Mutations in a minibinder against a DUF4406 domain-containing protein

The target is a DUF4406 domain-containing protein from Actinomyces.

Target sequence: MRLYIAGPITGTDDFQAAFSNAAKDLREAGYDVRNPAAISPDAAMEKRRPRDTSWQMWMRVTTAMLATCDGVALLPGWRASRGAMVEADWAEAIGLPVMEIDDWLEERRYA

Starting binder sequence: SRDATAGMSPEEQRAVRREMRERIARRAQEHIERRRRLGQDKPRIMTILRNYISVAELAAAGKVELSYDQLQRMYAYLDRV

Backbone model:
Amino acid sequence: MRLYIAGPITGTDDFQAAFSNAAKDLREAGYDVRNPAAISPDAAMEKRRPRDTSWQMWMRVTTAMLATCDGVALLPGWRASRGAMVEADWAEAIGLPVMEIDDWLEERRYA
Amino acid sequence: SRDATAGMSPEEQRAVRREMRERIARRAQEHIERRRRLGQDKPRIMTILRNYISVAELAAAGKVELSYDQLQRMYAYLDRV
Repeated sequence: MRLYIAGPITGTDDFQAAFSNAAKDLREAGYDVRNPAAISPDAAMEKRRPRDTSWQMWMRVTTAMLATCDGVALLPGWRASRGAMVEADWAEAIGLPVMEIDDWLEERRYA
Repeated sequence: SRDATAGMSPEEQRAVRREMRERIARRAQEHIERRRRLGQDKPRIMTILRNYISVAELAAAGKVELSYDQLQRMYAYLDRV
């Protein structure tokens, strides 16, 4: 089961550490993980359209990653993140389970 | 699924996935135009609808790999609304 991590990036100090720690916890619990904070700017540029803003490019890239996943793990503070709110709504629209990270870890304890 | 891809050759499965990507893009665009016409085009909803088109285009360009089931769940939402 592959999980996409959604959470605040813009304006969040040490967001890469928060995403990396979440990815580690989920992987240790036995999930496959896709971490959008680990996408390099160079890899993102391969999906950029000529008229994309930075936000539009990253939205395109991260949504493509999300589309390959089976669920979404929400980090603390996700409700304050415009990007995470869009990703959560889109995932729910395509019928994916969307839960906070602690709920995913609890699910694995009883699996 | 049992209906669309059961027993198909790899070539037939690729053709079905191509058709599904085209349906996703077409249906999402129809929703976008309808919402614009009705004044129901708030930014978050329009971003969500454009994301369907964006993913379908990246898949068609070979820049993301999507299974039939992944495409079907995208289309199923667009078809219901």

Every structure and every effect on binding described here is computed, and none has been measured.

The first mutant changes L to F at position 66, and with this in place the binder is predicted to bind far more loosely. L66 lies in a binder loop and rests against the target's A67 and T68. With phenylalanine, no reliable complex emerges, perhaps because the rigid ring fits poorly against these small residues. The starting design remains the template, the best design so far, on which each mutant is built.

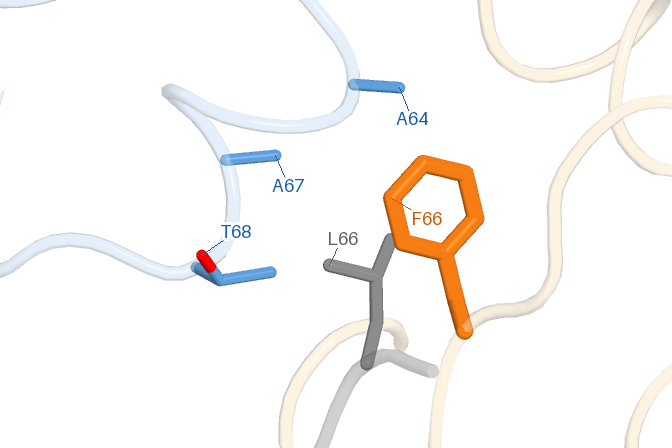
L to F at position 66 beside the target's A64, A67 and T68, with the old side chain gray, the new one orange and target residues blue. These views use one predicted model apiece and draw its polar contacts as dashes; the text counts only contacts that most of the models share.

Introduced together, R to E at position 44, I to P at position 48 and L to F at position 66 are a large predicted setback. In the template's second helix, R44 forms a salt bridge with the target's D89, and I48 lies against D89 and W90. Glutamate would put like charges together and proline tends to break helices. However, F66 alone already leaves the binding mode undefined, as it is here, so the cost of the other two is unknown.

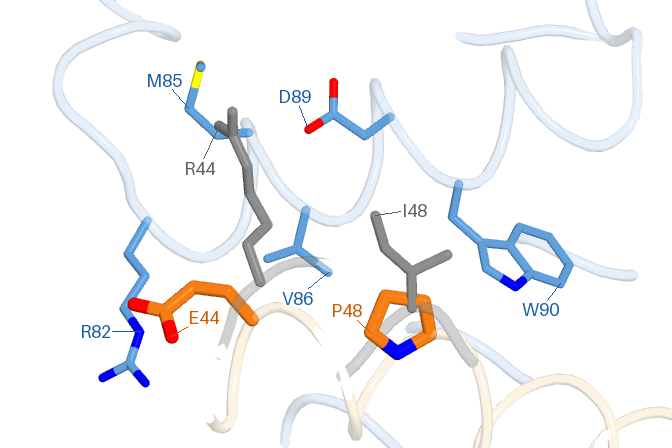
R to E at position 44 and I to P at position 48, with the target's V86, D89 and W90.

For E to D at position 57, L to K at position 58 and R to K at position 73, the predicted outcome is a large loss. The binder's E57 pairs with the target's R49, and L58 lies against the target's K47 and R60. R73, in the third helix, hydrogen-bonds to the target backbone at A67 and C69 and touches L96. The mutant finds no dependable placement. Shorter reach at 57, a positive charge among positive neighbors at 58 and the missing guanidinium group at 73 could each contribute.

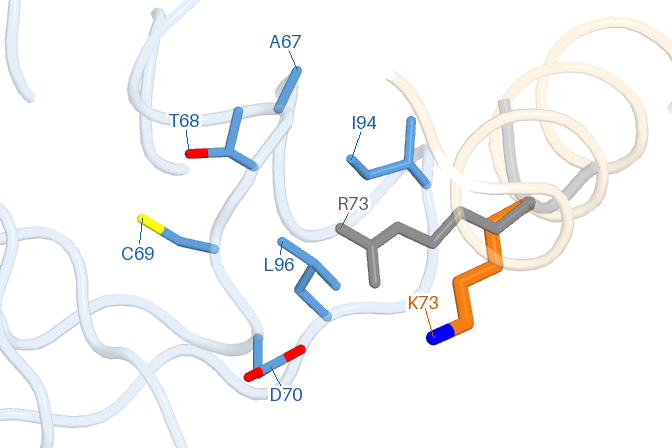
R to K at position 73, overlaid on the template's pose, near the target's A67, C69 and L96.

With K to F at position 63, V to F at position 64 and Q to H at position 70, the binder's predicted hold is far weaker. The binder's K63 and Q70 hydrogen-bond to the target backbone at E46 and T68 respectively, while V64 touches the target's A64. Phenylalanine cannot replace lysine's hydrogen bond, and two rings may crowd the loop, but the complex is too uncertain to assign blame.

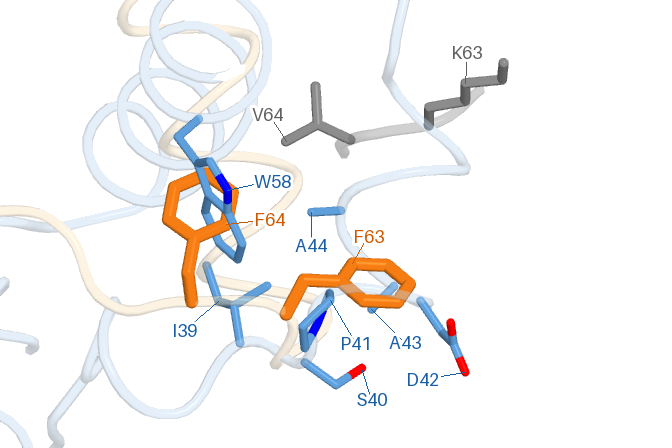
K to F at position 63 and V to F at position 64, overlaid on the template's pose, with target residues I39 to A44 and W58.

Once T to R at position 47 is made, the binder is expected to bind far more loosely. In this template, T47 on the second helix sits against the target's W55 and V86. The mutant has no well-defined docking position, which suggests that a long, charged side chain is hard to accommodate while position 47 faces these hydrophobic residues.

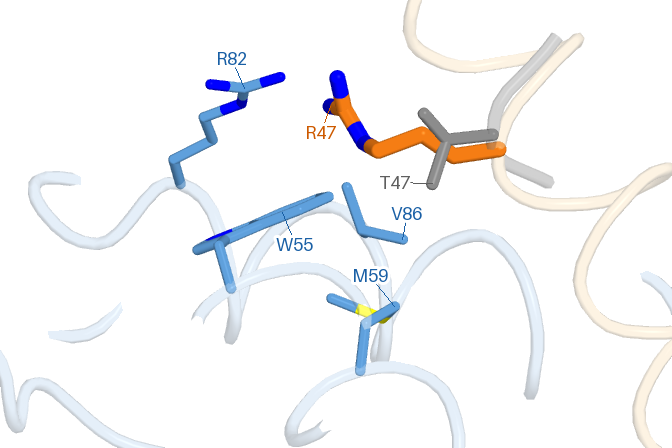
T to R at position 47, overlaid on the template's pose, near the target's W55 and V86.

Combining I to V at position 48, V to F at position 55 and L to S at position 66 is a major setback for predicted binding. The binder's I48 and V55 both touch the target's W90, V55 also meets T63, and L66 covers A67 and T68. The mutations remove nonpolar surface at 48 and 66 and add bulk at 55. No trustworthy arrangement results, and their effects cannot be separated.

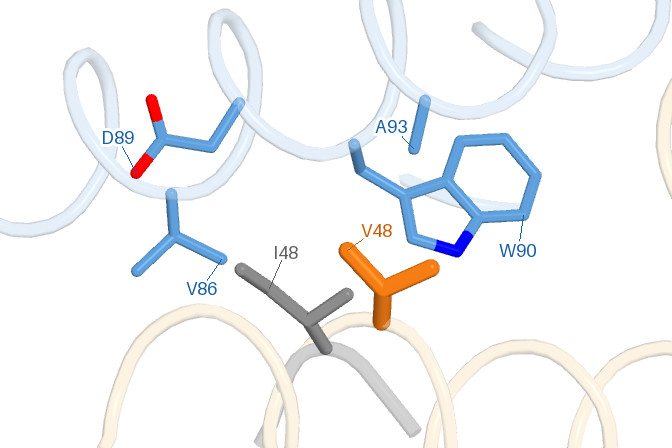
I to V at position 48, overlaid on the template's pose, with the target's D89, W90 and A93.

The computed outcome of M to I at position 74 is essentially no change. M74, on the third helix, touches the target's W90. Isoleucine keeps that contact and adds I94, which the binder's R73 and Y77 now also reach, while N51 loses the target's M59. The site appears to accept another aliphatic residue without profiting from it, and the template keeps methionine.

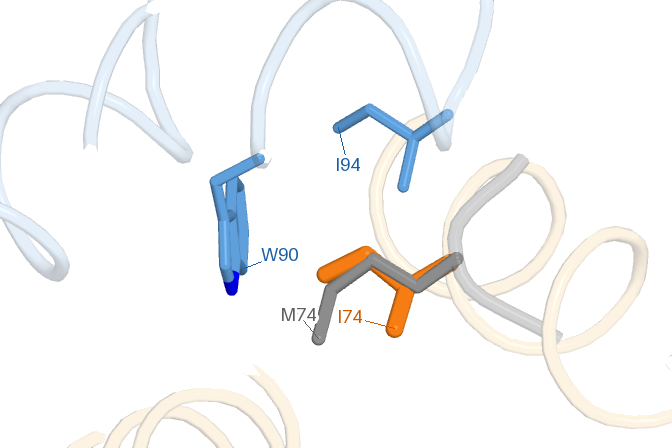
M to I at position 74 with the target's W90 and I94.

In the mutant with S to Q at position 54, the modelled hold on the target is much weaker. S54, on the second helix, hydrogen-bonds to the target's R60. Glutamine can also form hydrogen bonds, yet the binder no longer settles into a clear position. The likely reading is that this spot needs a short polar group.

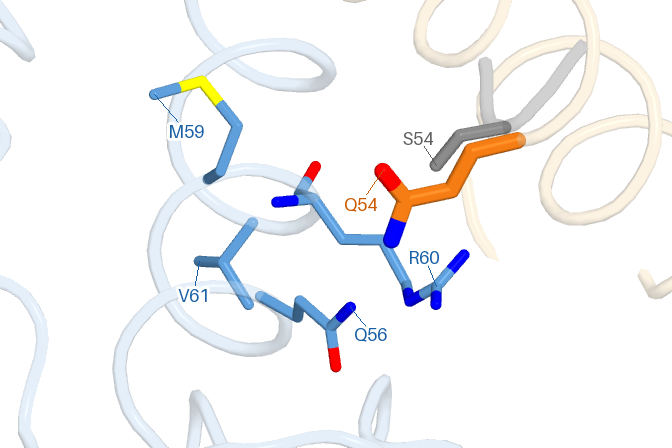
S to Q at position 54, overlaid on the template's pose, near the target's M59 and R60.

With R to V at position 73 in place, the binder is predicted to bind far more loosely. Valine has neither the reach nor the hydrogen-bond donors with which arginine engages the target backbone at A67 and C69. No credible complex is found, so those bonds, and perhaps arginine's contact with the target's L96, seem important.

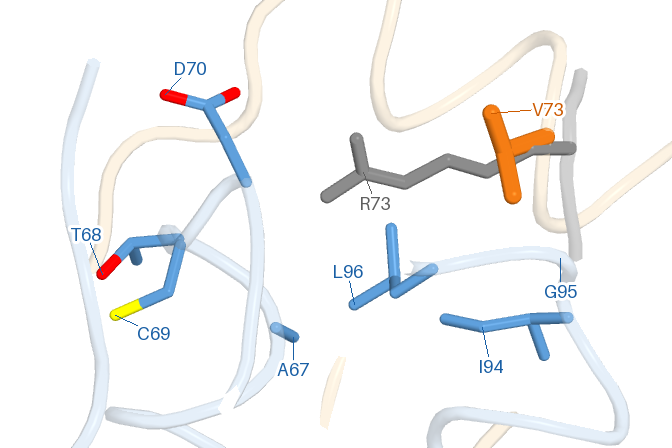
R to V at position 73 with the target's A67, C69, D70 and L96.

Introduced alone, M to F at position 74 is a large improvement for predicted binding. Where methionine touches the target's W90, phenylalanine lies against A67 and I94. Since isoleucine also reaches I94 without benefit, the gain plausibly comes from the broader ring filling the space across to A67. The second helix adjusts too: I48 gains the target's A93 and Y52 hydrogen-bonds to that residue's backbone, while R44, T47 and N51 lose V86, W55 and M59 respectively. This mutant becomes the template.

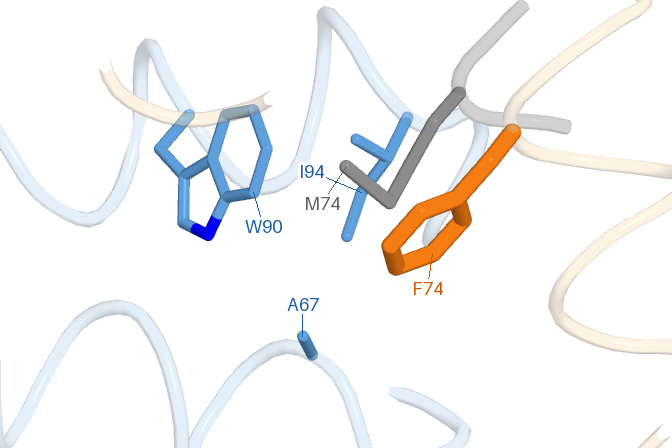
M to F at position 74 with the target's A67, W90 and I94.

For S to T at position 9, T to R at position 47 and Y to I at position 52, the predicted outcome is an improvement. Position 9, in a loop, stays clear of the target. T47 has no lasting contact in this template, and arginine now forms a salt bridge with the target's D89. Its earlier failure may therefore reflect the closeness of W55 and V86 in the starting design. I52 keeps tyrosine's contact with the target's W90 but gives up I94 and the bond to A93. Elsewhere, the binder's R73 gains a salt bridge with D70 and V55 reaches A64, while L66 loses T68 and both R73 and Y77 lose I94. No single mutation can be credited, and all three enter the template.

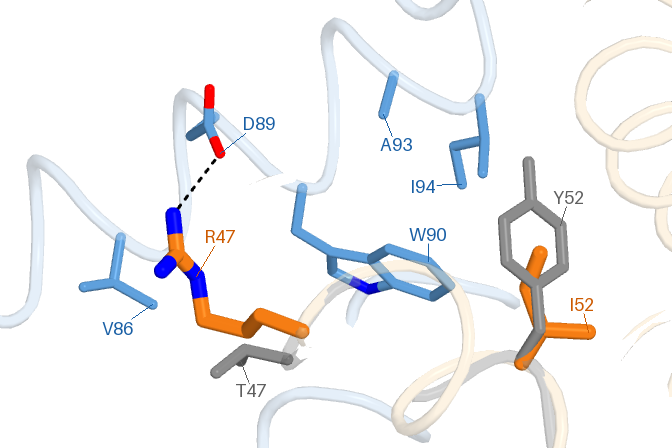
T to R at position 47 and Y to I at position 52, with the target's D89, W90, A93 and I94.

With E to Q at position 57, R to I at position 73 and Y to H at position 77, the binder's expected hold is far weaker. The first two mutations remove the charges that pair with the target's R49 and D70, and the third shrinks the ring lying on A93. The mutant's placement is unresolved. The result agrees with the earlier loss of R73 but does not isolate it.

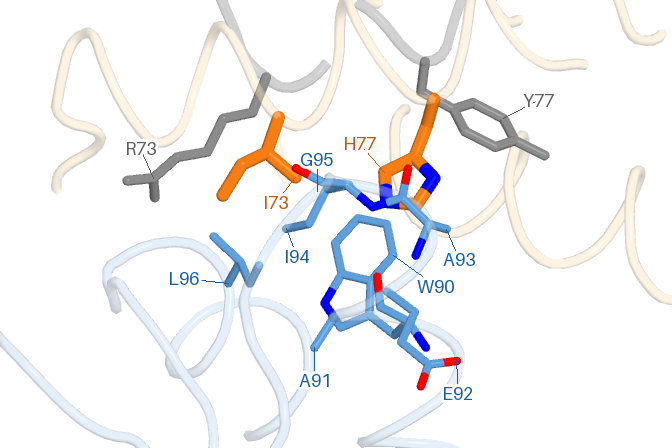
R to I at position 73 and Y to H at position 77, overlaid on the template's pose, near the target's A93, I94 and L96.

Once I to V at position 48, N to W at position 51 and Q to S at position 70 are made, the binder is predicted to bind more loosely. N51 touches the target's T63 and W90, and tryptophan extends this to the target's L66, A67 and I94, with a hydrogen bond to the T63 backbone. But V48 no longer reaches A93, and S70 bonds to the backbone of A67 instead of T68. The binder's R47, I52 and V55 also lose D89, W90 and T63 respectively. The large ring may gain its contacts by displacing its neighbors, though the two shortened side chains could also be responsible.

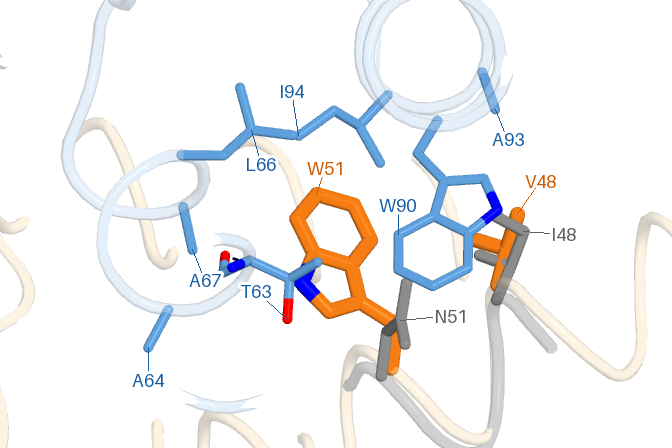
N to W at position 51 and I to V at position 48, with the target's T63, A67, W90 and A93.

On its own, Y to Q at position 77 is a large setback for computed binding. Tyrosine, on the third helix, covers the target's A93, whereas glutamine touches I94. The binder's R80 loses its hydrogen bond to the A93 backbone, V55 shifts from A64 to W90, and the backbone of I48 gains a bond to W90. A flat ring probably covers the small alanine and steadies this end of the helix better than a flexible amide does.

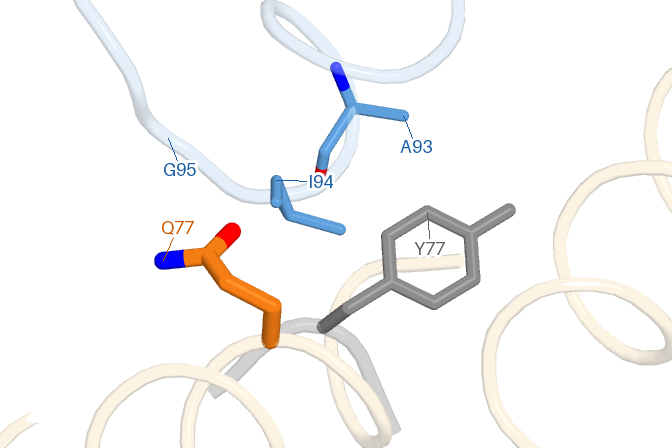
Y to Q at position 77 with the target's A93, I94 and G95.

The predicted outcome of R to A at position 47 is about no change. The salt bridge to the target's D89 disappears and alanine makes no persistent contact. That bridge seems dispensable, perhaps because the binder's R44 already pairs with D89, and it is unlikely to explain the gain from the triple mutant that introduced it. The template keeps R47.

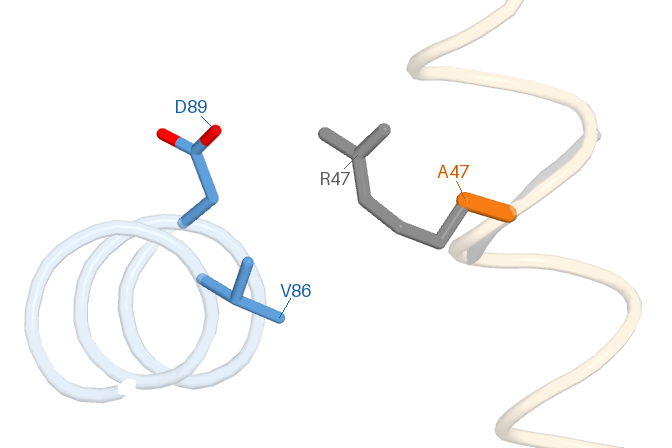
R to A at position 47 with the target's V86 and D89.

With S to A at position 54, E to L at position 57 and F to Y at position 74, the modelled hold is much weaker. The first two mutations remove the polar partners of the target's R60 and R49. The third brings a hydroxyl to the largely nonpolar site formed by A67, W90 and I94. Any of these could explain why no convincing complex forms.

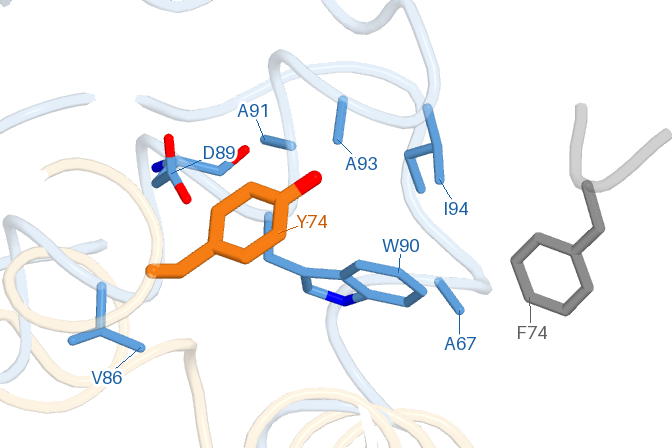
F to Y at position 74, overlaid on the template's pose, with the target's A67, W90 and I94.

Once R to A at position 44, I to M at position 48 and R to M at position 73 are made, the binder is expected to bind far more loosely. It also docks differently. A44 only grazes the target's W90 and A93, M48 meets T63 and W90 instead of W90 and A93, and M73 lies against M65 and T68. The salt bridges from these positions to D89 and D70 are gone, along with the bond to the C69 backbone, which suggests that the arginines help set the binder's orientation.

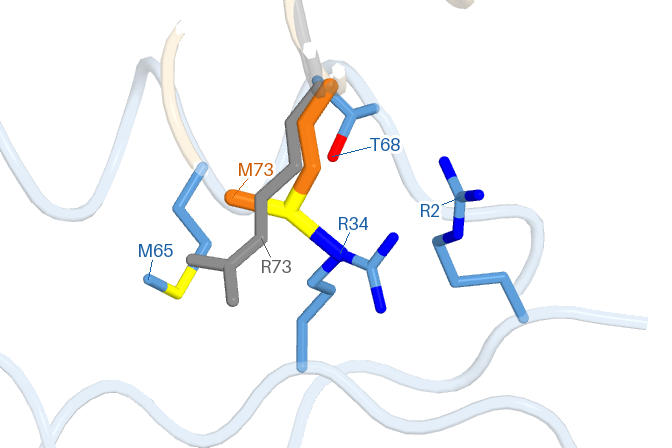
R to M at position 73, with the template laid onto the mutant's pose, near the target's M65 and T68.

Introduced together, R to L at position 47, N to D at position 51 and K to R at position 63 are a setback for predicted binding. L47 gives up the target's D89 and only brushes V86. D51 keeps asparagine's contacts with T63 and W90. R63 keeps its backbone bond to the target's K47 and now rests against it, but loses lysine's bond to E46, and the binder's F74 comes away from A67. Since the bridge from position 47 appears dispensable, a charge against W90 or the altered loop is the likelier cause.

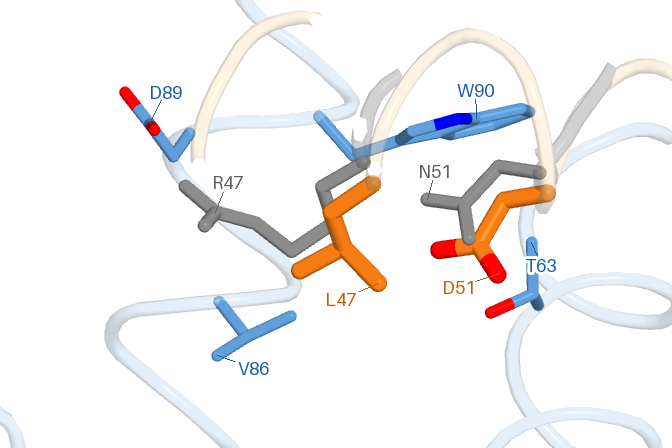
R to L at position 47 and N to D at position 51, with the target's T63, V86, D89 and W90.

The best design overall is the standing template, which is predicted to bind far better than the start and has a confidently modelled interface. It carries S to T at position 9, T to R at position 47, Y to I at position 52 and M to F at position 74.

Final binder sequence: SRDATAGMTPEEQRAVRREMRERIARRAQEHIERRRRLGQDKPRIMRILRNIISVAELAAAGKVELSYDQLQRFYAYLDRV

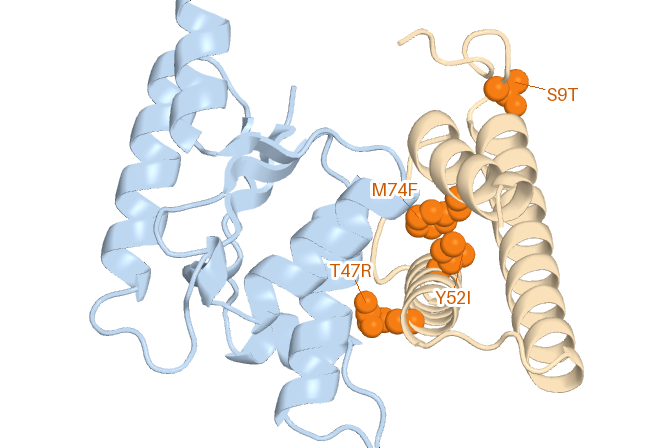
The whole final complex, with the target pale blue, the binder pale orange and the side chains that differ from the start as orange spheres.

The predictions favor a binder that covers the target's largely nonpolar surface at T63, A64, A67, W90, A93 and I94 with closely fitted side chains. The clearest preferences are phenylalanine at binder position 74, against A67, W90 and I94, and tyrosine at 77, over A93. Around them, the best design has medium-sized aliphatic residues at 48, 52, 55 and 66 and a neutral asparagine at 51, although only position 66 among these is tested alone.

Around that core, the predictions favor polar groups of the right reach. Arginine at binder position 73 engages the target's C69 backbone and D70, and serine at 54 meets R60. The binder's R44 and E57, paired with D89 and R49, and its K63 and Q70, bonded to the target backbone, are worth keeping on the weaker evidence of combined mutants. Position 47 accepts arginine or alanine in the improved design, though arginine is disfavored in the starting one. The changes to avoid are phenylalanine at 66, glutamine at 54 or 77, and replacing the arginine at 73.